A minibinder against a flavin reductase-like protein from Coleophoma

The binder covers a patch of loops, strand segments and helical turns on its target, a flavin reductase-like domain-containing protein from Coleophoma. All structures and binding effects described here are inferred by computation, and none has been measured.

The target sequence, possibly one domain of the protein: MRKLPHSVVVLTTTQQPTSSAPQPIRRGMTLSSFTTLTLTPNPIVTFNIRRPSLTLSALRSSPSHRFNIQVLNANPLGAQIADAFTRGNKDGDPFQALMQRQADSLEIVEQEGEGLIFRSEGVKRTLGCKILGQGKGFVDVGDHVVVMAEVVDIYEPFGDAGMDNGSQGVRGLAYVDGGYI

The starting binder, of 67 residues: MLVNILGSKVYGATKEELKEKLKEIFKNEPGSALRSLLIAIDNEDDNGEYEAKYDEEKDEFILKKIK

Backbone model:
Amino acid sequence: MRKLPHSVVVLTTTQQPTSSAPQPIRRGMTLSSFTTLTLTPNPIVTFNIRRPSLTLSALRSSPSHRFNIQVLNANPLGAQIADAFTRGNKDGDPFQALMQRQADSLEIVEQEGEGLIFRSEGVKRTLGCKILGQGKGFVDVGDHVVVMAEVVDIYEPFGDAGMDNGSQGVRGLAYVDGGYI
Amino acid sequence: MLVNILGSKVYGATKEELKEKLKEIFKNEPGSALRSLLIAIDNEDDNGEYEAKYDEEKDEFILKKIK
């Protein structure tokens, strides 16, 4: 399994305020199990989260059932973005740290109620996702939860799509044998 | 040492083994809440069963012994 390449994306979501925690909390998680299934009319995405996870808890409790996926380019900026949401005991806010490190090359935009959009040459696109309803959105499998969601928005603010007409595209970031490629 | 956390149980024969398991579980999910839990584990005996309650106000885990 670890020897096969997997797409690398960053899941982002916002834990909504409560009366005891009035500030929203941005959460992000680098995923290596992300798969896009193509279904008409809208694509379905799936990935696994190992329990326990605060990101999973935020997804389960989300009133909107929305989250975003930042699909990364295979370049140094994309690799830095993926790395920012690993090593789970780093001090501080990983969003703030990433924005400081890439101050001139990354903008994180908060869409009203729709989550975060990363604008960077390291990000190929952002997928706006809605978790499937009727008990289909979360499936427990051992110590993992399979999450299934429909892609409802696609945001491509930089360096994309226009390369379809005959240019070699930039390869998406993948993870092989404990390293990014 | 056994820790109940977010509906799961995580066991380590020592505090060090438990902390390494938690770091691996949360490796793609950075944040201050894990760090608070690792510190709290260091302050406890390495036996017994504990509950790690998430404190939303502080974005931290609070560790309480239950056995």

On the target, a loop bearing Pro52 and Ser53 leads into a helix at Leu54 and Thr55. The binder lies across this stretch, reaching Phe85, Gly88 and Pro94 with one loop and Thr18, Ile25 and Arg27 with its strands and another loop. Each mutant is compared with the parent sequence, meaning the best design up to that point.

1. E29A shortens a binder loop residue that lies against target Met29 and Ser53 and hydrogen-bonds to Ser53, Thr55 and the backbone of Leu54 and Thr55. The replacement is predicted to be very damaging. No reliable bound arrangement emerges, probably because a methyl group cannot accept the hydrogen bonds that the carboxylate did.

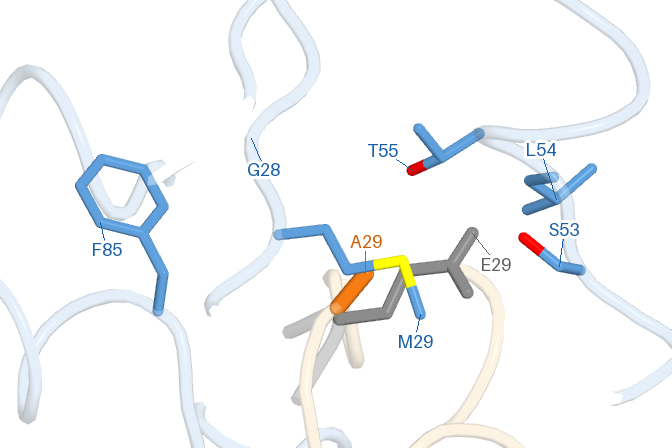
E29A overlaid on the parent's pose near target Met29, Ser53, Leu54 and Thr55, with the old side chain gray, the new one orange and target residues blue. The close-ups each come from a single predicted structure, whose polar contacts are dashed; some don't hold up in repeat predictions, and the text doesn't count them.

2. K23P replaces a lysine in the binder's first helix that has no consistent contact with the target. It is predicted to impair binding, and the binder's placement becomes uncertain. Proline lacks a backbone amide hydrogen and may distort this helix, whose Ile25 and Phe26 rest on target Pro52.

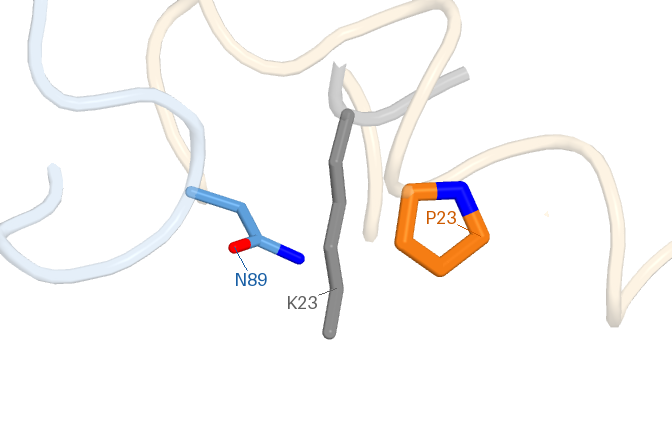
K23P, shown with target Asn89.

3. E29F puts an aromatic ring in place of the glutamate that bonds to the target from Ser53 to Thr55. The modelled interface deteriorates sharply, leaving no dependable pose. Hydrophobic bulk apparently cannot substitute for hydrogen bonding here.

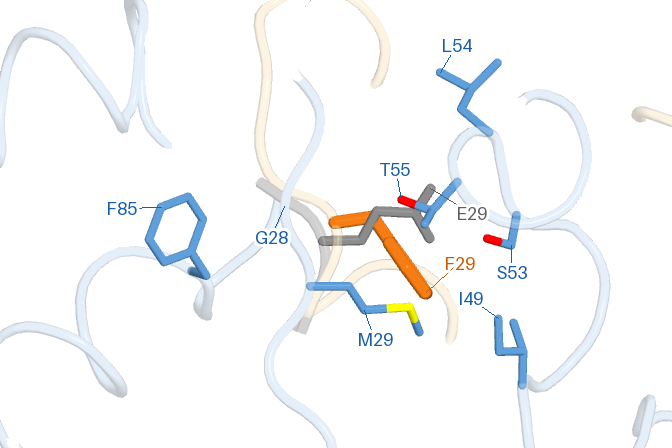
E29F overlaid on the parent's pose, with target Met29, Ile49, Ser53, Leu54 and Thr55.

4. E56L replaces a binder loop glutamate that hydrogen-bonds to target Thr18. The modelled interface improves, and this mutant becomes the parent sequence. Leu56 rests against target Gln15, Pro17 and Ile25. Covering their nonpolar carbon atoms is probably worth more than a hydrogen bond for which water can compete.

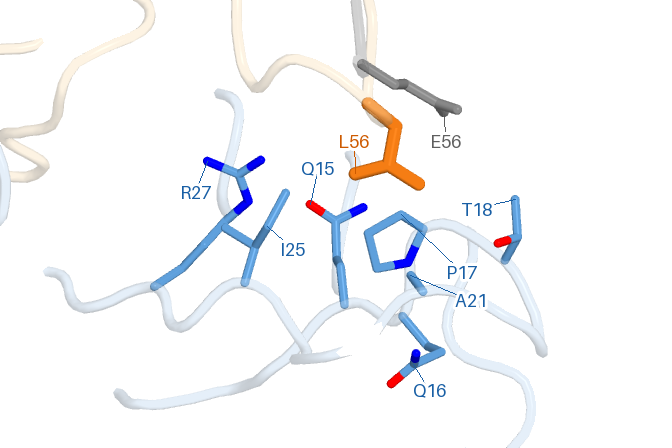
E56L, shown with target Gln15, Pro17, Thr18 and Ile25.

5. L38Y/E57H changes Leu38, in the binder's second helix and without lasting target contact, and loop residue Glu57, which only grazes target Pro17 and Thr18. The pair is predicted to be very harmful. The complex cannot be modelled with confidence. Tyrosine might crowd the binder's own fold, but its effect cannot be separated from that of the histidine.

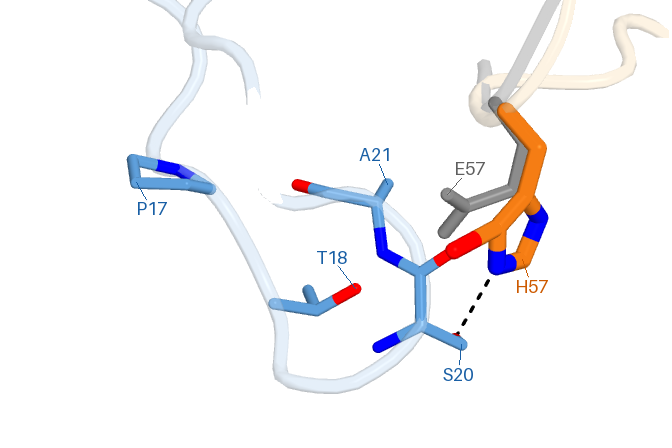
The E57H replacement, shown with target Pro17, Thr18, Ser20 and Ala21.

6. E29R reverses the charge of the binder residue that hydrogen-bonds to target Ser53, Leu54 and Thr55. Predicted binding is severely impaired, and no convincing pose remains. Backbone amides at the start of a helix generally suit an acceptor with negative charge, whereas arginine is a positively charged donor.

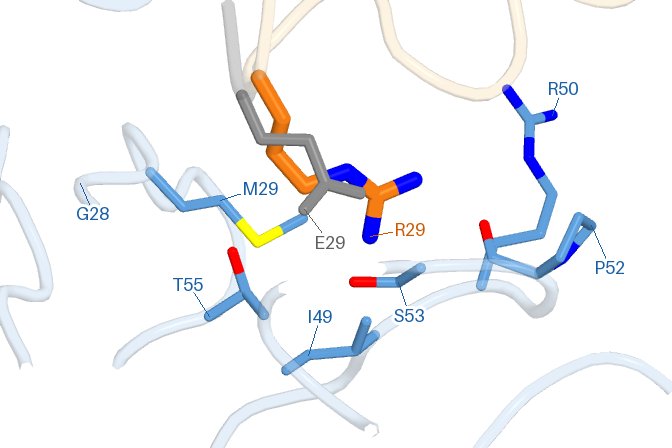
E29R overlaid on the parent's pose, with target Met29, Arg50, Pro52, Ser53 and Thr55.

7. L38I exchanges the binder's Leu38, which does not steadily touch the target, for its isomer. This is predicted to be harmful. Ile38 makes no regular contact either, but other binder residues shift: Lys27 gains a backbone bond to target Arg87, Asn28 trades its bond to target Thr30 for contact with Met29, Pro30 leaves target Gly88, and Arg35 moves from target Asn89 to Asp91. Branching close to the backbone may alter how the helix packs within the binder.

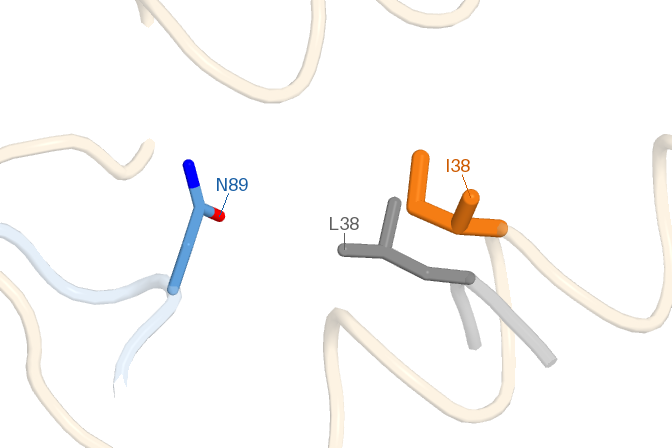
L38I, shown with target Asn89.

8. L38F enlarges the same leucine, again without removing any persistent target contact. The replacement is predicted to be highly damaging, and the binder has no well-defined placement. Target contacts do not explain this. The results at position 38 suggest that the binder's own packing depends on leucine's shape.

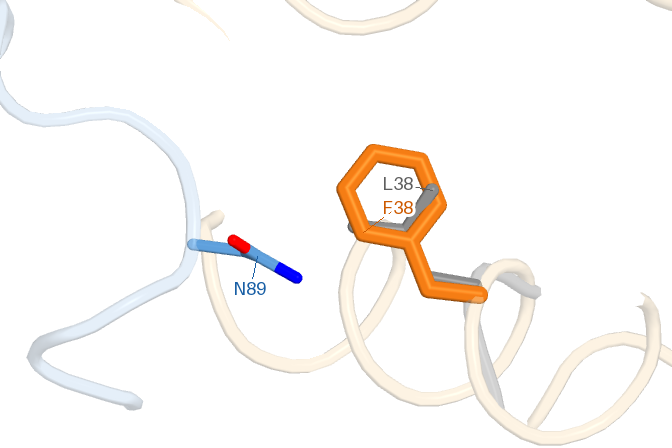
L38F overlaid on the parent's pose, with target Asn89.

9. R35H replaces an arginine in the binder's second helix that leans on target Asn89. It is predicted to be tolerated, with no clear advantage, so the parent sequence is kept. His35 touches and hydrogen-bonds to target Asp91 instead, seemingly an even exchange of polar contacts.

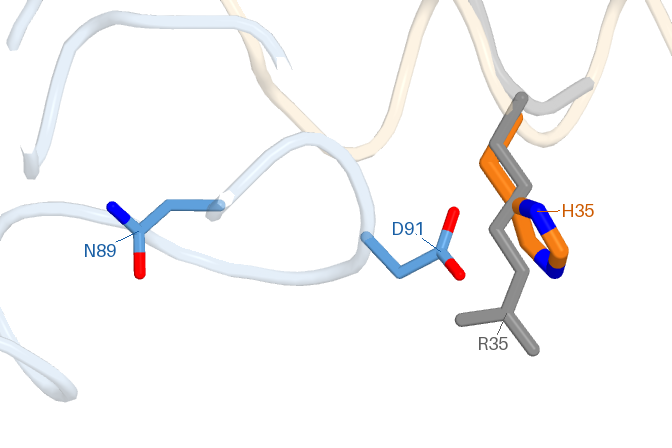
R35H, shown with target Asn89 and Asp91.

10. L6D/E57T alters binder Leu6, which covers target Pro52, Ser53 and Leu54, and Glu57, which brushes target Pro17 and Thr18. The modelled interface deteriorates greatly, with no trustworthy pose. Placing a charge against proline and leucine is the likelier cause, although neither replacement is tested alone.

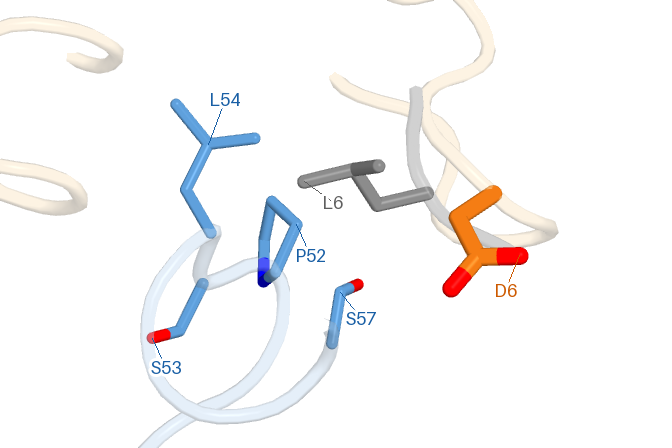
The L6D replacement overlaid on the parent's pose, with target Pro52, Ser53, Leu54 and Ser57.

11. F26Y/L56Y introduces tyrosine at binder Phe26, which sits on target Pro52, and at Leu56, which meets target Gln15, Pro17 and Ile25. Together they are predicted to impair binding heavily. The bound arrangement becomes uncertain. A buried hydroxyl at position 26 or an oversized ring at position 56 could each be responsible.

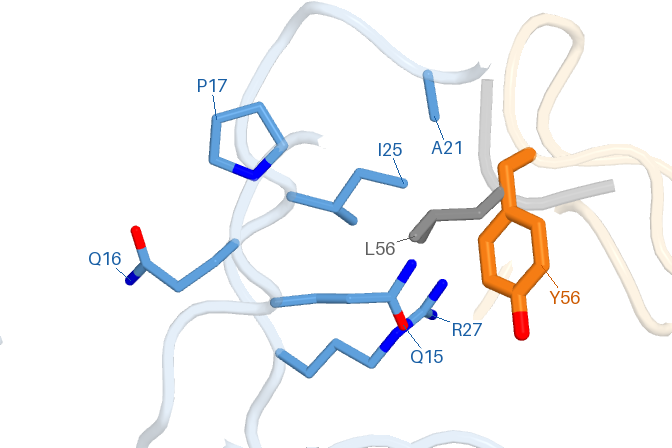
The L56Y replacement, shown with target Gln15, Pro17, Ile25 and Arg27.

12. E29D removes a methylene from the glutamate that touches target Met29 and bonds to Ser53, Leu54 and Thr55. The replacement is predicted to be highly advantageous and is carried forward. Asp29 keeps those interactions and also fits against target Leu54. Elsewhere, binder Lys27 and Glu57 gain bonds to the backbone of target Arg87 and Thr18, respectively, while binder Asn28 loses its bond to target Thr30 and binder Arg35 leaves target Asn89. The shorter, less flexible side chain probably presents the same carboxylate with a closer fit.

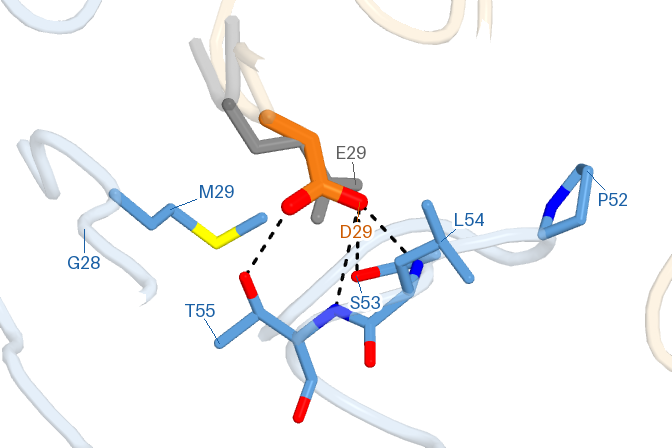
E29D, shown with target Met29, Ser53, Leu54 and Thr55.

13. F26L/G31N changes binder Phe26, which contacts target Pro52, and loop residue Gly31, whose backbone bonds to that of target Gly88. The combination is predicted to be very damaging, and no credible pose is found. Leucine may cover the proline less well than a flat ring does, but this mutant cannot apportion the loss between its replacements.

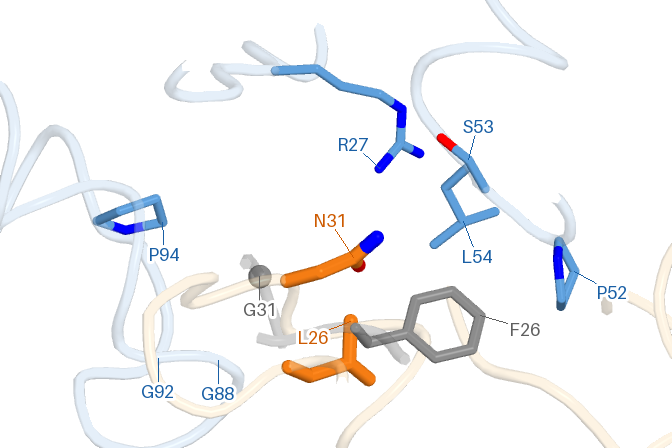
F26L/G31N overlaid on the parent's pose, with target Pro52, Leu54, Gly88 and Pro94.

14. L56R places a long, charged side chain where the binder's leucine meets target Gln15, Pro17 and Ile25. The modelled interface deteriorates markedly. Arg56 lies at a different part of the target, forming a salt bridge with Asp143 and a bond to the Arg51 backbone while pressing against the like charge of Arg50. Binder Asp29 loses its packing on target Leu54, and binder Glu57 parts from target Pro17 and Thr18. The salt bridge apparently does not repay the repulsion and the lost nonpolar contact.

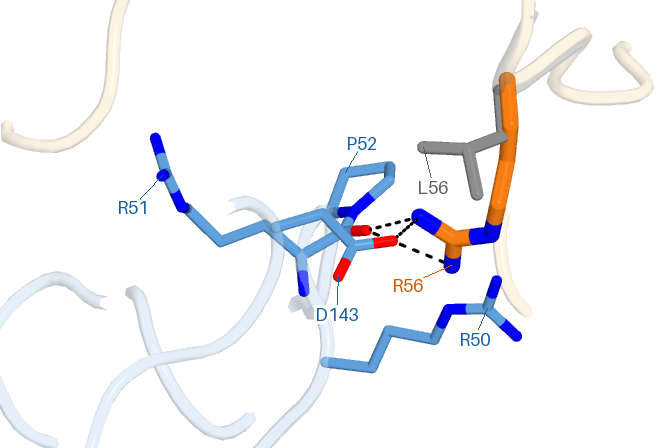
L56R with the parent binder overlaid on the mutant's pose, beside target Arg50, Arg51, Pro52 and Asp143.

15. S8T/K27L changes binder Ser8, a strand residue touching target Pro52, and Lys27, which rests on target Thr86 and makes backbone bonds with Arg87 and Gly88. The pair is predicted to be strongly harmful. Thr8 still touches Pro52, whereas Leu27 keeps only the bond to Gly88. The lost contacts point toward position 27, though threonine may also contribute.

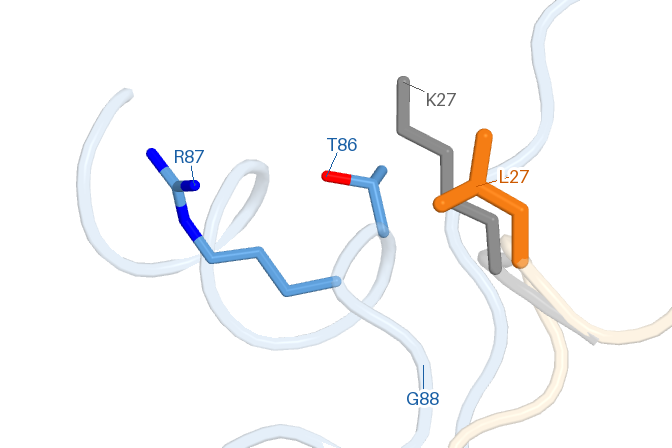
The K27L replacement, shown with target Thr86, Arg87 and Gly88.

16. S8W/G31N replaces binder Ser8, beside target Pro52, and Gly31, which shares a backbone bond with target Gly88. It is predicted to improve binding, and both replacements enter the parent sequence. Trp8 spreads over target Arg51, Pro52, Gly142 and Asp143, while Asn31 gives up the Gly88 bond and meets target Leu54. Binder Val10 now reaches Pro52, although binder Asp29, Leu34 and Glu57 lose packing against target Leu54, Asn89 and Pro17, respectively. The broad indole ring is a plausible source of the gain, but its contribution is not isolated. Since Asn31 is accommodated here, F26L becomes the stronger suspect in mutant 13.

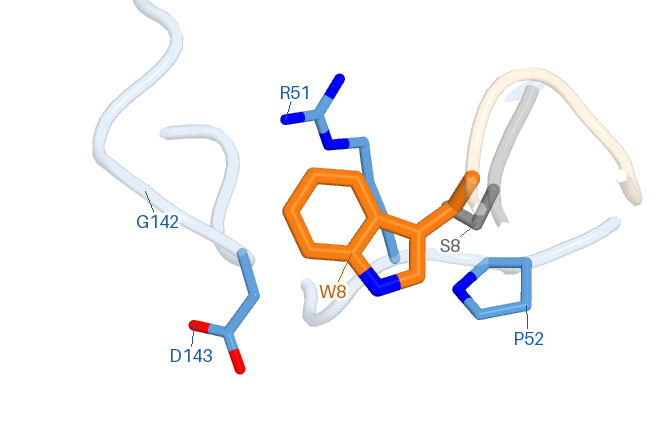
The S8W replacement, shown with target Arg51, Pro52, Gly142 and Asp143.

17. I25L moves the branch point of a side chain in the binder's first helix that contacts target Pro52. The replacement is predicted to be severely damaging, and the model no longer places the binder reliably. With size and hydrophobicity nearly unchanged, the likely cause is shape, either against the proline or within the binder.

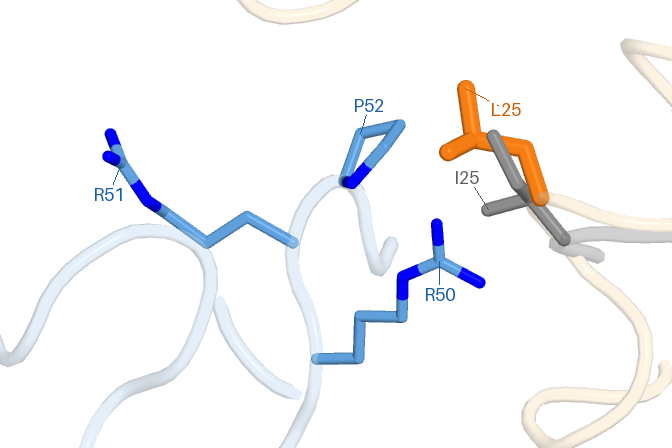
I25L, shown with target Arg50, Arg51 and Pro52.

The best design overall is mutant 16, which carries S8W/E29D/G31N/E56L. Its interface is modelled with confidence and is predicted to be far better than the starting one.

Its sequence: MLVNILGWKVYGATKEELKEKLKEIFKNDPNSALRSLLIAIDNEDDNGEYEAKYDLEKDEFILKKIK

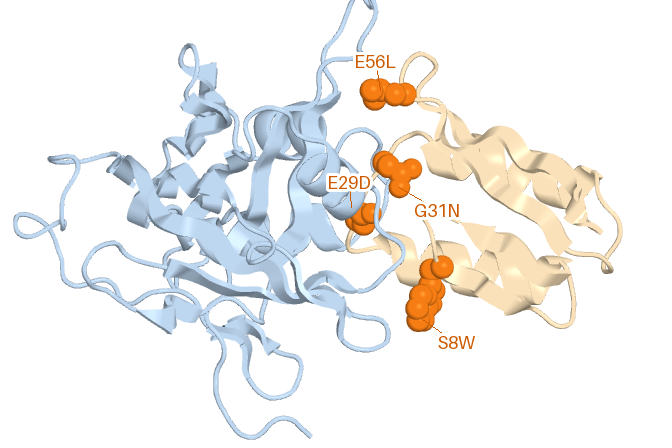
The final complex, with the target pale blue, the binder pale orange and the side chains that differ from the start as orange spheres.

Against this target, the predictions favor a carboxylate at binder position 29, with aspartate well ahead of glutamate, to accept hydrogen bonds from target Ser53 and Thr55 and the backbone of Leu54 and Thr55. They also favor a closely fitted nonpolar cover for target Pro52, made of binder Ile5, Leu6, Trp8, Val10, Ile25 and Phe26. Leucine is preferred at binder position 56, against target Gln15 and Pro17, and Trp8 and Asn31 are supported as a pair.

The remaining contacts are retained, though not tested individually. Binder Leu6, Tyr54 and Phe61 join Asn31 around target Leu54, and Tyr54 also bonds to target Arg27. Binder Pro30 fits against target Phe85, Gly88 and Pro94, binder Lys27 pairs its backbone with target Arg87 and Gly88, and binder Asp59 rests on target Ile25.

The predictions argue against alanine, phenylalanine or arginine at binder position 29, arginine at 56 and proline at 23. Less certainly, because they come only in pairs, they disfavor a charge at position 6 and changes to Phe26 or Lys27. Binder position 35 accepts either arginine or histidine, but Ile25 and Leu38 are best kept, since even their isomers are predicted to impair binding.